Q: The target is an ABM domain-containing protein from Planctomycetia.

Target sequence: MICLAVTFVIKPASEDRAADCFRRLMEHSQSEPGCRMYLFHRCPTDPRKFFVYEQYDDEDALQAHNNSAHYAHYVRQELPPLVESVDLEKYVPL

Starting nanobody sequence: QVQLQESGGGLVQPGGSLRLSCSASGSIFSISAMGWYRQALGKQRELVANITTGGSTLYIDSVKGRFTISRDNAKNMVYLQMNSLKPEDTAVYFCNAWPDGSVTSIKMKNYWGQGTQVTVSS

This is the structural model for those sequences.
Amino acid sequence: MICLAVTFVIKPASEDRAADCFRRLMEHSQSEPGCRMYLFHRCPTDPRKFFVYEQYDDEDALQAHNNSAHYAHYVRQELPPLVESVDLEKYVPL
Amino acid sequence: QVQLQESGGGLVQPGGSLRLSCSASGSIFSISAMGWYRQALGKQRELVANITTGGSTLYIDSVKGRFTISRDNAKNMVYLQMNSLKPEDTAVYFCNAWPDGSVTSIKMKNYWGQGTQVTVSS
Repeated sequence: MICLAVTFVIKPASEDRAADCFRRLMEHSQSEPGCRMYLFHRCPTDPRKFFVYEQYDDEDALQAHNNSAHYAHYVRQELPPLVESVDLEKYVPL
Repeated sequence: QVQLQESGGGLVQPGGSLRLSCSASGSIFSISAMGWYRQALGKQRELVANITTGGSTLYIDSVKGRFTISRDNAKNMVYLQMNSLKPEDTAVYFCNAWPDGSVTSIKMKNYWGQGTQVTVSS
């Protein structure tokens, strides 16, 4: 099992548009057979800060996510002009 | 400090060609999906093309078959070959370095170049 912890800082004035992208990305990602968890969170004290926790069965499942149409549309196409920075860390469960 | 630097913009007739180039530092380039975005006057910045560290390309429909993105990992360069240019391609073109999701761990800003003007006018 592969776990990802990803924090996004969004450019000012783009927060609502990014939230819509994240919501749609989450809905599609949760339908992936190899995706065990995909949950976006919004920071309660910083409207620009979002966090997603992701779990995949294995490397093949993660690769399927990265090659998906919704990843291409939301992560590669729509998000880059909205995002100021990304912090991605990869884990395995204890 | 300038992290990404574009070149190759200019004025061209419809049907013409331009090649955009973008240089990046090796530390940014090696962990990044490199891309080109454009912004026409009064419009939002939109994707044109993106290429991952592994060479996977993504294009918007309006440029497919006319534009080609490529990267030279040895030189830390990304290129956009633009053929069959149309007036609607007129925009400022921006180089982008976006974290590639295939890399194990990433902490980086989303980097943008300063932009290069492309004008397609008869």

A: The structures and binding effects that follow are all computed, and would need experiments to confirm them.

Q: Numbering each chain sequentially, what does L58W/G101Y/N110K do to the nanobody?

A: It gives a poorer predicted binder, so the starting design remains the incumbent. Tyr101 fills space against target Leu4, Leu62, Tyr71 and their neighbours, but Lys110 loses the hydrogen bonds that Asn110 makes to the target backbone at Pro80, Val83 and Glu84. Binder position 58 also trades target Ala72 and Arg76 for Gln77. The losses may outweigh the new packing.

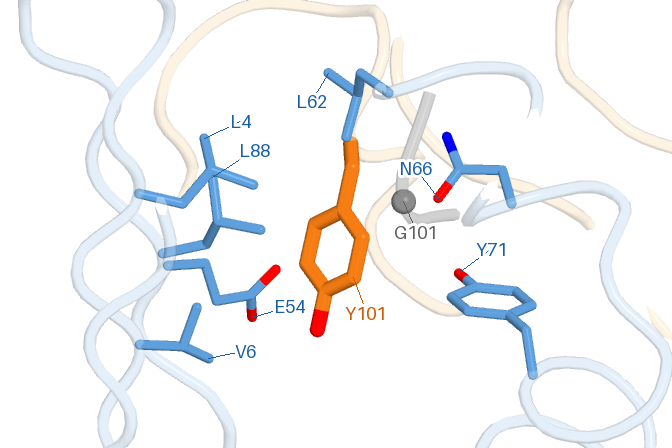
G101Y, with the old side chain in gray, the new one in orange, and target residues including Leu4, Leu62, Asn66 and Tyr71 in blue. Dashes in these pictures mark polar contacts in a single prediction; the description keeps to bonds found in a majority of the models.

Q: How does T104S/S105T/K107D fare?

A: It is predicted to be neutral and is not kept. The binder gives up the salt bridge from Lys107 to target Asp87 and the packing of Thr104 on target Lys90, which suggests that neither is essential here.

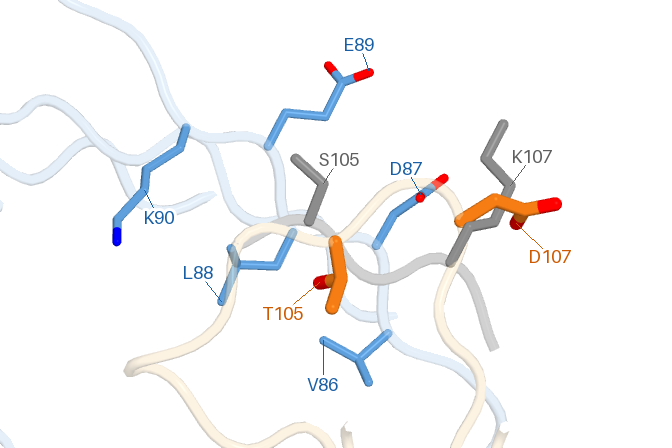
K107D and S105T beside the target stretch from Val86 to Lys90.

Q: What about T104D alone?

A: Predicted binding is about the same, and the incumbent stays. Asp104 forms a salt bridge and a backbone hydrogen bond with target Lys90. The charges match, but the cost of taking them out of water may cancel the gain.

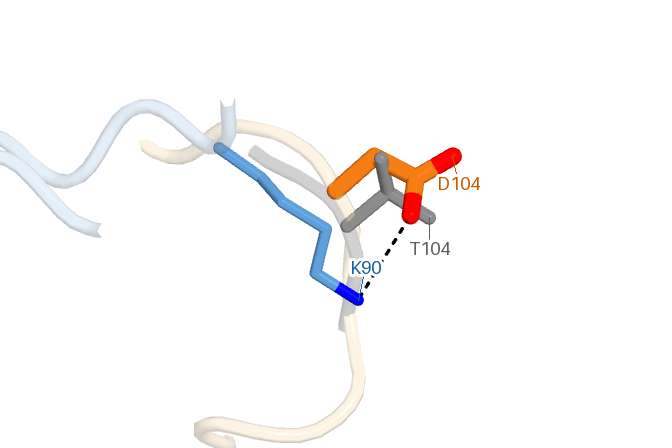
T104D beside target Lys90.

Q: And P99D/T104L/I106V?

A: This variant is expected to be a much weaker binder. It cannot be placed reliably on the target, so its contacts are unknown. In the incumbent, Pro99, Thr104 and Ile106 meet target Val86, Lys90 and Leu88, respectively. Replacing a rigid proline with a charge beside a nonpolar residue could unsettle the binder's CDR3 loop, but no single edit can be blamed.

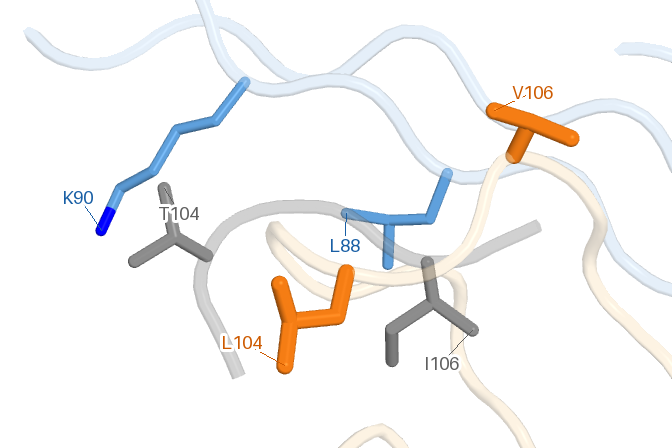
I106V and T104L near target Leu88 and Lys90, with the variant laid onto the earlier design's pose.

Q: What happens with W98Y/P99I/G101F?

A: The set is predicted to be neutral and is left behind. Tyr98 keeps Trp98's contacts with target Pro80 and Val83 but loses Val75, Leu79 and Val86. Meanwhile Phe101 covers target Phe8, Val75, Val86 and Leu88, and Ile99 also reaches Leu88. Hydrophobic coverage seems to be redistributed without a net gain.

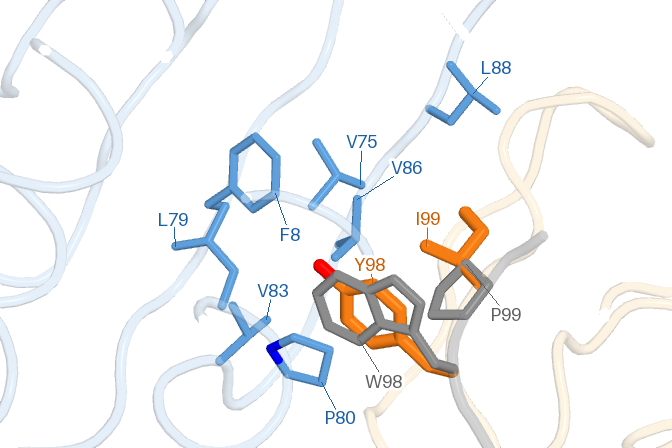
W98Y and P99I among target residues including Val75, Pro80, Val83, Val86 and Leu88.

Q: What does T57S do?

A: It leaves predicted binding essentially unchanged and is not adopted. Either residue only grazes target Arg76, so the methyl group that distinguishes them probably matters little.

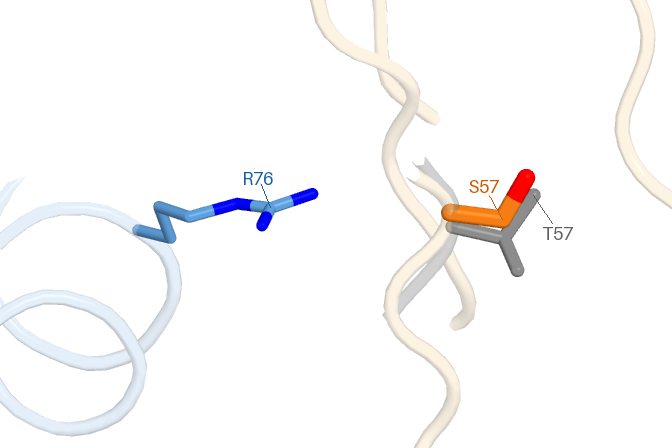
T57S near target Arg76.

Q: How about L58Y/I106S/K107R?

A: This too is predicted to be neutral, so the starting design stands. Tyr58 hydrogen-bonds to target Gln77, and Arg107 pairs with both Asp87 and Glu89 of the target. However, the pose shifts: the backbone at binder position 106 switches from target Leu88 to Lys90, and binder Asn50 and Ser56 lose their hydrogen bonds to target Arg76.

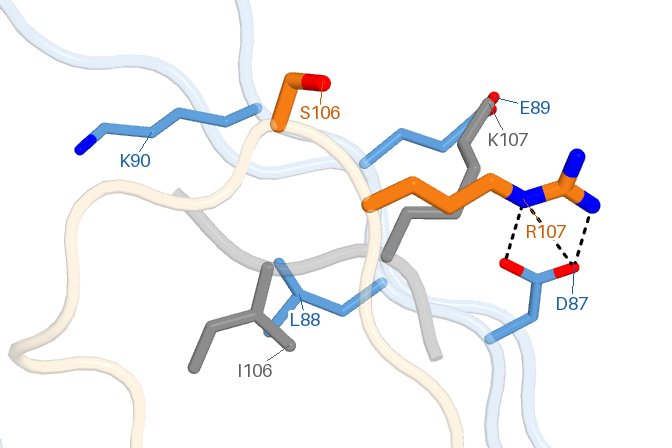
K107R and I106S along target Asp87 to Lys90, with the old binder laid onto the new pose.

Q: What comes of S56D/G101R/T104D?

A: It is a better predicted binder and becomes the incumbent. Where Gly101 hardly reaches the target, Arg101 forms a salt bridge with target Glu54, lies against Tyr71 and bonds through its backbone to Lys90. Asp56 pairs with target Arg76, and Asp104 makes a backbone hydrogen bond with target Lys90. Since T104D alone is neutral, the new charge pairs are plausible causes, though this variant does not separate them.

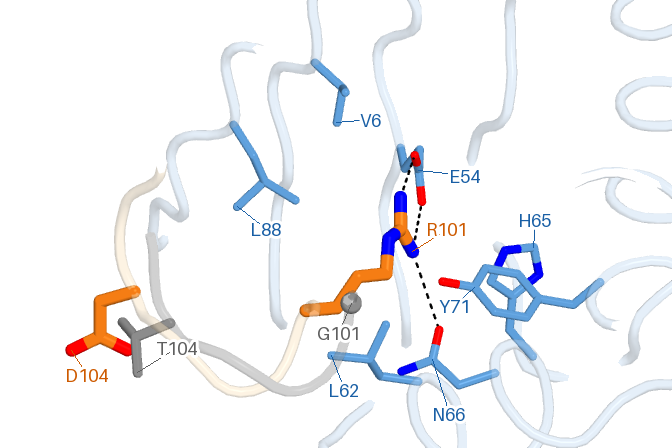
G101R and T104D, with target residues including Glu54, Asn66 and Tyr71.

Q: What does A33E do on that background?

A: It is predicted to be beneficial and is carried forward. Ala33, in CDR1, has no lasting contact, whereas Glu33 forms a salt bridge with Arg76 on a target helix. Binder Asp56 loses its bonds to that arginine, suggesting that position 33 is the better place for the partner charge.

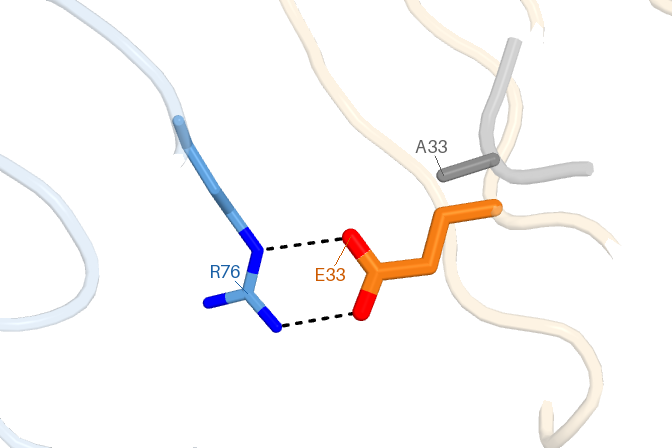
A33E beside target Arg76.

Q: And R101W?

A: The variant is expected to be a weaker binder, so Arg101 stays. Tryptophan packs broadly against target Val6, Phe8, Tyr71, Val75, Val86 and Leu88, but loses the incumbent's salt bridge to target Glu54 and hydrogen bonds to Asn66 and Lys90. This lone edit suggests that arginine's polar contacts are worth more here than extra hydrophobic surface.

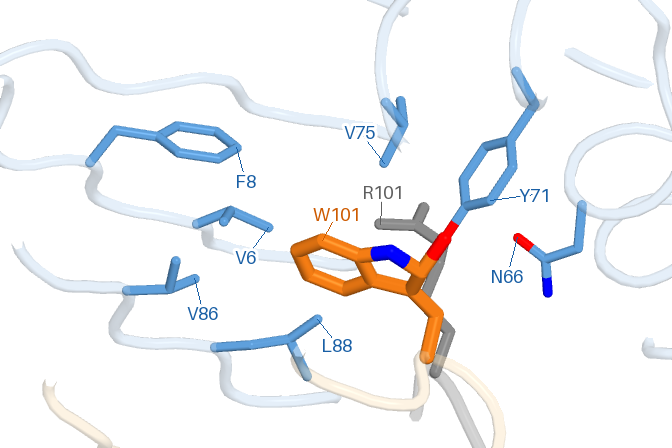
R101W among target residues including Val6, Phe8, Tyr71 and Leu88.

Q: How does R101M/S102W/K109Y compare?

A: It is a poorer predicted binder. Met101 touches target Tyr71 and Leu88 but has no charge to offer Glu54. Trp102 settles against target Gln63, Asn66 and Asn67, and Tyr109 against target Glu84 and Ser85. Added packing again seems not to replace the arginine, although framework hydrogen bonds from binder Tyr37 and Gln44 disappear too.

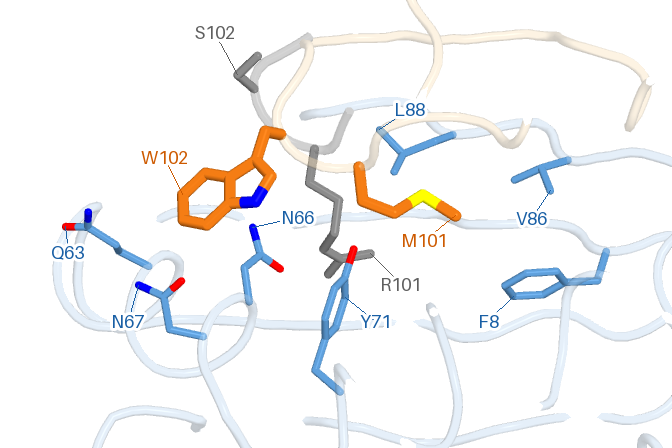
R101M and S102W near target residues including Gln63, Asn66, Asn67 and Tyr71.

Q: What is the effect of E33D?

A: It is predicted to be deleterious, and Glu33 is retained. Aspartate has the same charge but is one carbon shorter, and it no longer holds target Arg76. Binder Asp56 resumes that salt bridge, apparently without making up the difference. Reach seems to matter as well as charge.

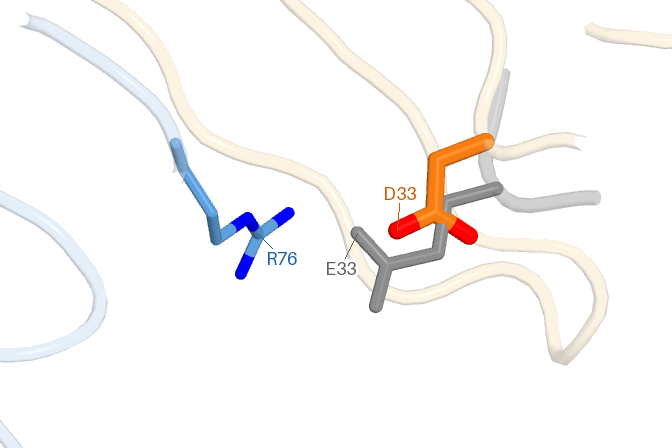
E33D near target Arg76.

Q: What about S102D/I106Q/N110R?

A: This is a far poorer predicted binder. Asp102 gains a hydrogen bond to target Asn66, but Arg110 merely rests on target Pro80, without asparagine's bonds to the target backbone. Binder positions 106 and 104 also lose their backbone pairing with target Leu88 and Lys90. CDR3 appears to loosen along the target strand, though the responsible edit is not isolated.

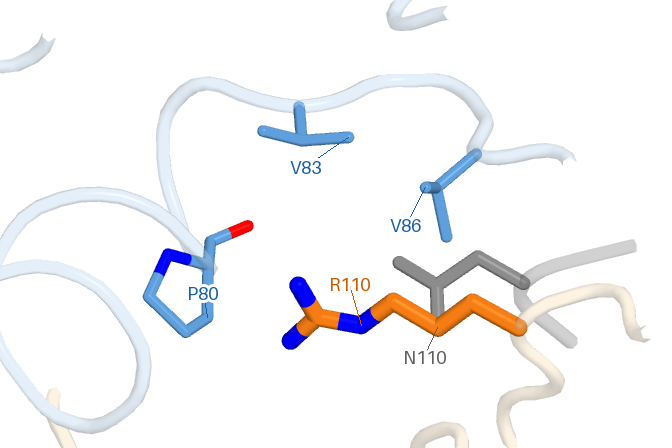
N110R near target Pro80, Val83 and Val86, with the old binder laid onto the new pose.

Q: And T53R?

A: That variant is expected to be a stronger binder, and it takes over as the incumbent. Neither threonine nor arginine at this CDR2 position makes a steady contact with the target. Elsewhere, binder Asp104 gains a salt bridge with target Lys90, but the contacts offer no direct explanation.

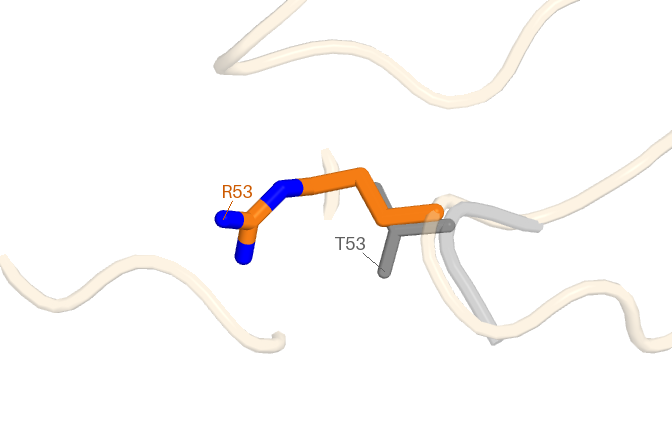
T53R, with no target residue close enough to be drawn.

Q: How does M108D fare?

A: The edit is predicted to be deleterious and is dropped. Asp108 keeps methionine's backbone pairing with target Val86 and adds a hydrogen bond to Asp87. However, binder Asn110 loses its backbone pairing with target Glu84, and binder Asp104 loses its salt bridge. A negative charge may sit poorly along this already acidic target strand.

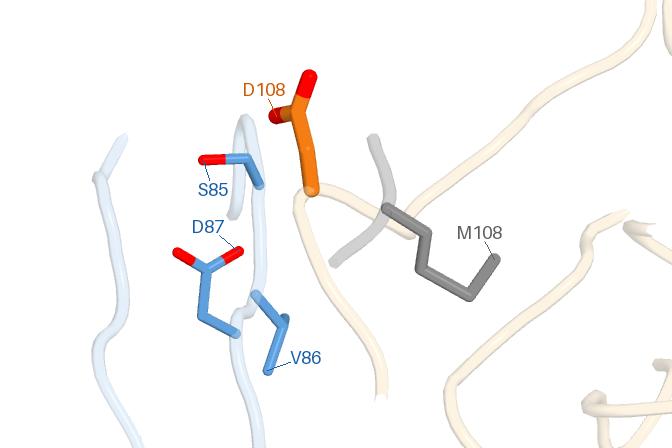
M108D beside target Ser85, Val86 and Asp87.

Q: What happens with N50D/R101G/M108Q?

A: A much weaker binder is expected. Asp50 gains a salt bridge with target Arg76, but Gly101 gives up the side-chain contacts with target Glu54, Asn66 and Tyr71. The pose also shifts, with Gln108 pairing to target Leu88 instead of Val86, and binder Asp104 letting go of target Lys90. Both the missing arginine and the slipped alignment may contribute.

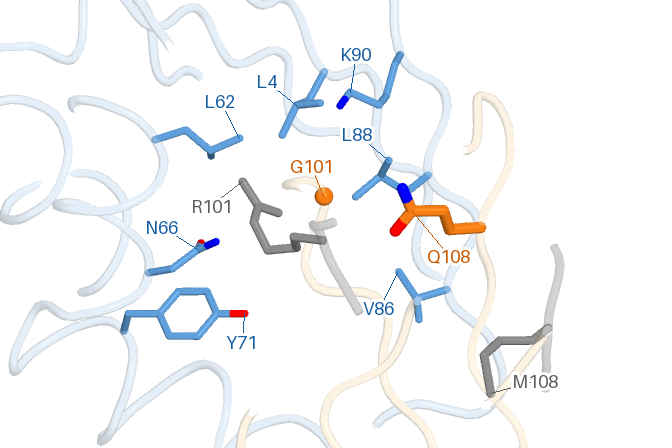
R101G and M108Q, with target residues including Asn66, Tyr71, Val86 and Leu88.

Q: What does V103I change?

A: It is predicted to be neutral, so Val103 stays. Both side chains only brush target Leu88 and Lys90, leaving the extra carbon with apparently little to do.

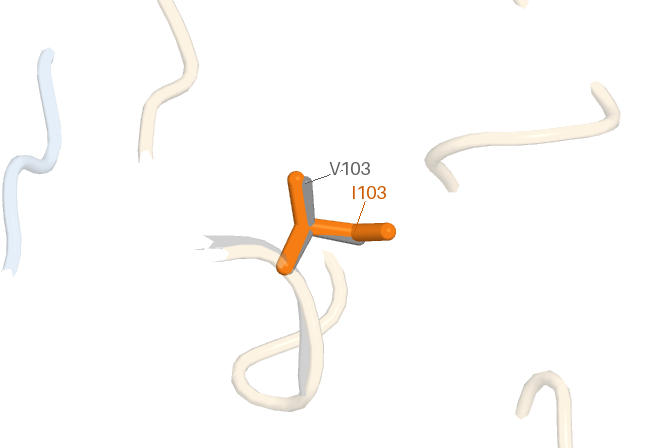
V103I, with no target residue near enough to be shown.

Q: How about D104N/I106T/N110S?

A: The result is a poorer predicted binder. Asn104 loses hold of target Lys90, whose backbone now pairs with binder Thr106. Ser110 bonds to target Val86 in place of Pro80, Val83 and Glu84. This realignment along the strand may be less favorable, but the edits cannot be judged separately.

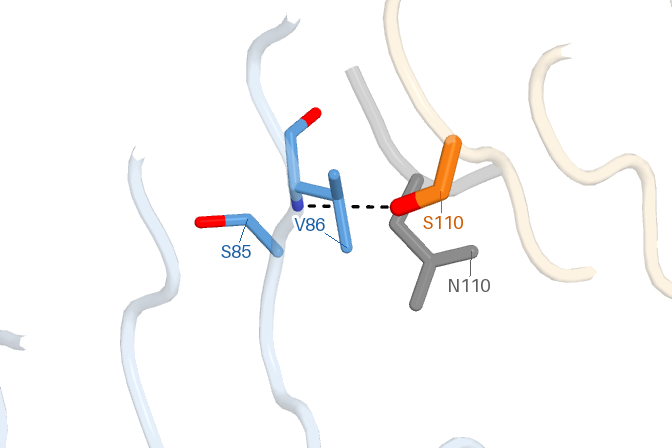
N110S near target Ser85 and Val86, with the old binder laid onto the new pose.

Q: And L58F/N96Q/S105R?

A: The combination is predicted to be deleterious, and the incumbent stands. Arg105 gains a salt bridge with target Glu89, Phe58 leans on target Arg76 instead of Ala72, and Gln96 remains at the fringe of target Pro80. Binder Asn110 loses its packing on target Val83, but these contacts do not clearly explain the decline.

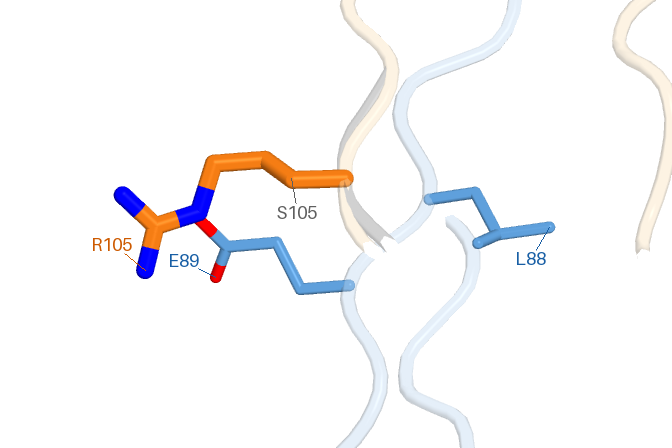
S105R beside target Leu88 and Glu89.

Q: Which design comes out best overall?

A: The one carrying A33E/T53R/S56D/G101R/T104D, which is a far better predicted binder than the start and has a confidently modelled interface.

Its sequence is: QVQLQESGGGLVQPGGSLRLSCSASGSIFSISEMGWYRQALGKQRELVANITRGGDTLYIDSVKGRFTISRDNAKNMVYLQMNSLKPEDTAVYFCNAWPDRSVDSIKMKNYWGQGTQVTVSS

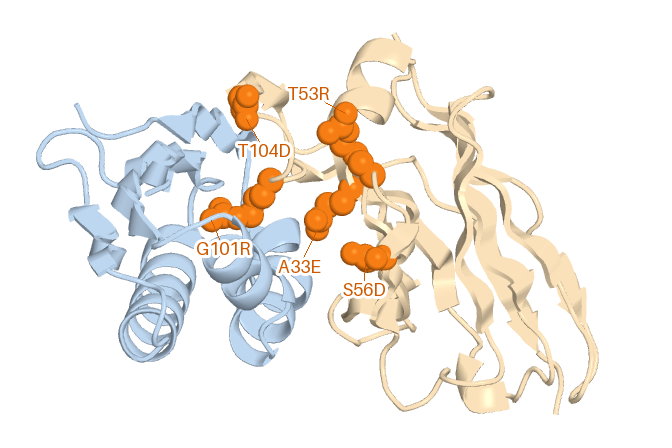
The whole final complex, with the target in pale blue, the binder in pale orange and the side chains that differ from the start as orange spheres.

Q: What does this target want from a binder?

A: The predictions favor long, charged side chains at two binder positions: glutamate at 33 to reach target Arg76, and arginine at 101 to meet target Glu54, Asn66 and Tyr71. Single edits support both, since aspartate at 33 and tryptophan at 101 each weaken predicted binding. Binder Arg53 is also favored, for unclear reasons, while Asp56 and Asp104 are carried along without evidence of a benefit of their own.

The favored designs also run CDR3 along the target strand, with binder Asp104, Ile106, Met108 and Asn110 pairing backbone to backbone with target Lys90, Leu88, Val86 and Glu84, respectively. Asparagine looks worth keeping at 110, as every variant replacing it fares worse, though always alongside other edits. Binder Trp98 covers the nonpolar patch around target Phe8, Val75, Pro80 and Val86, helped by binder Pro99 and the framework aromatics Tyr37 and Trp112.

The predictions argue against aspartate at binder position 108, against trading Arg101 for hydrophobic bulk, and against loosening the strand pairing. An added salt bridge is no guarantee of better predicted binding, so each should be weighed against the contacts it displaces.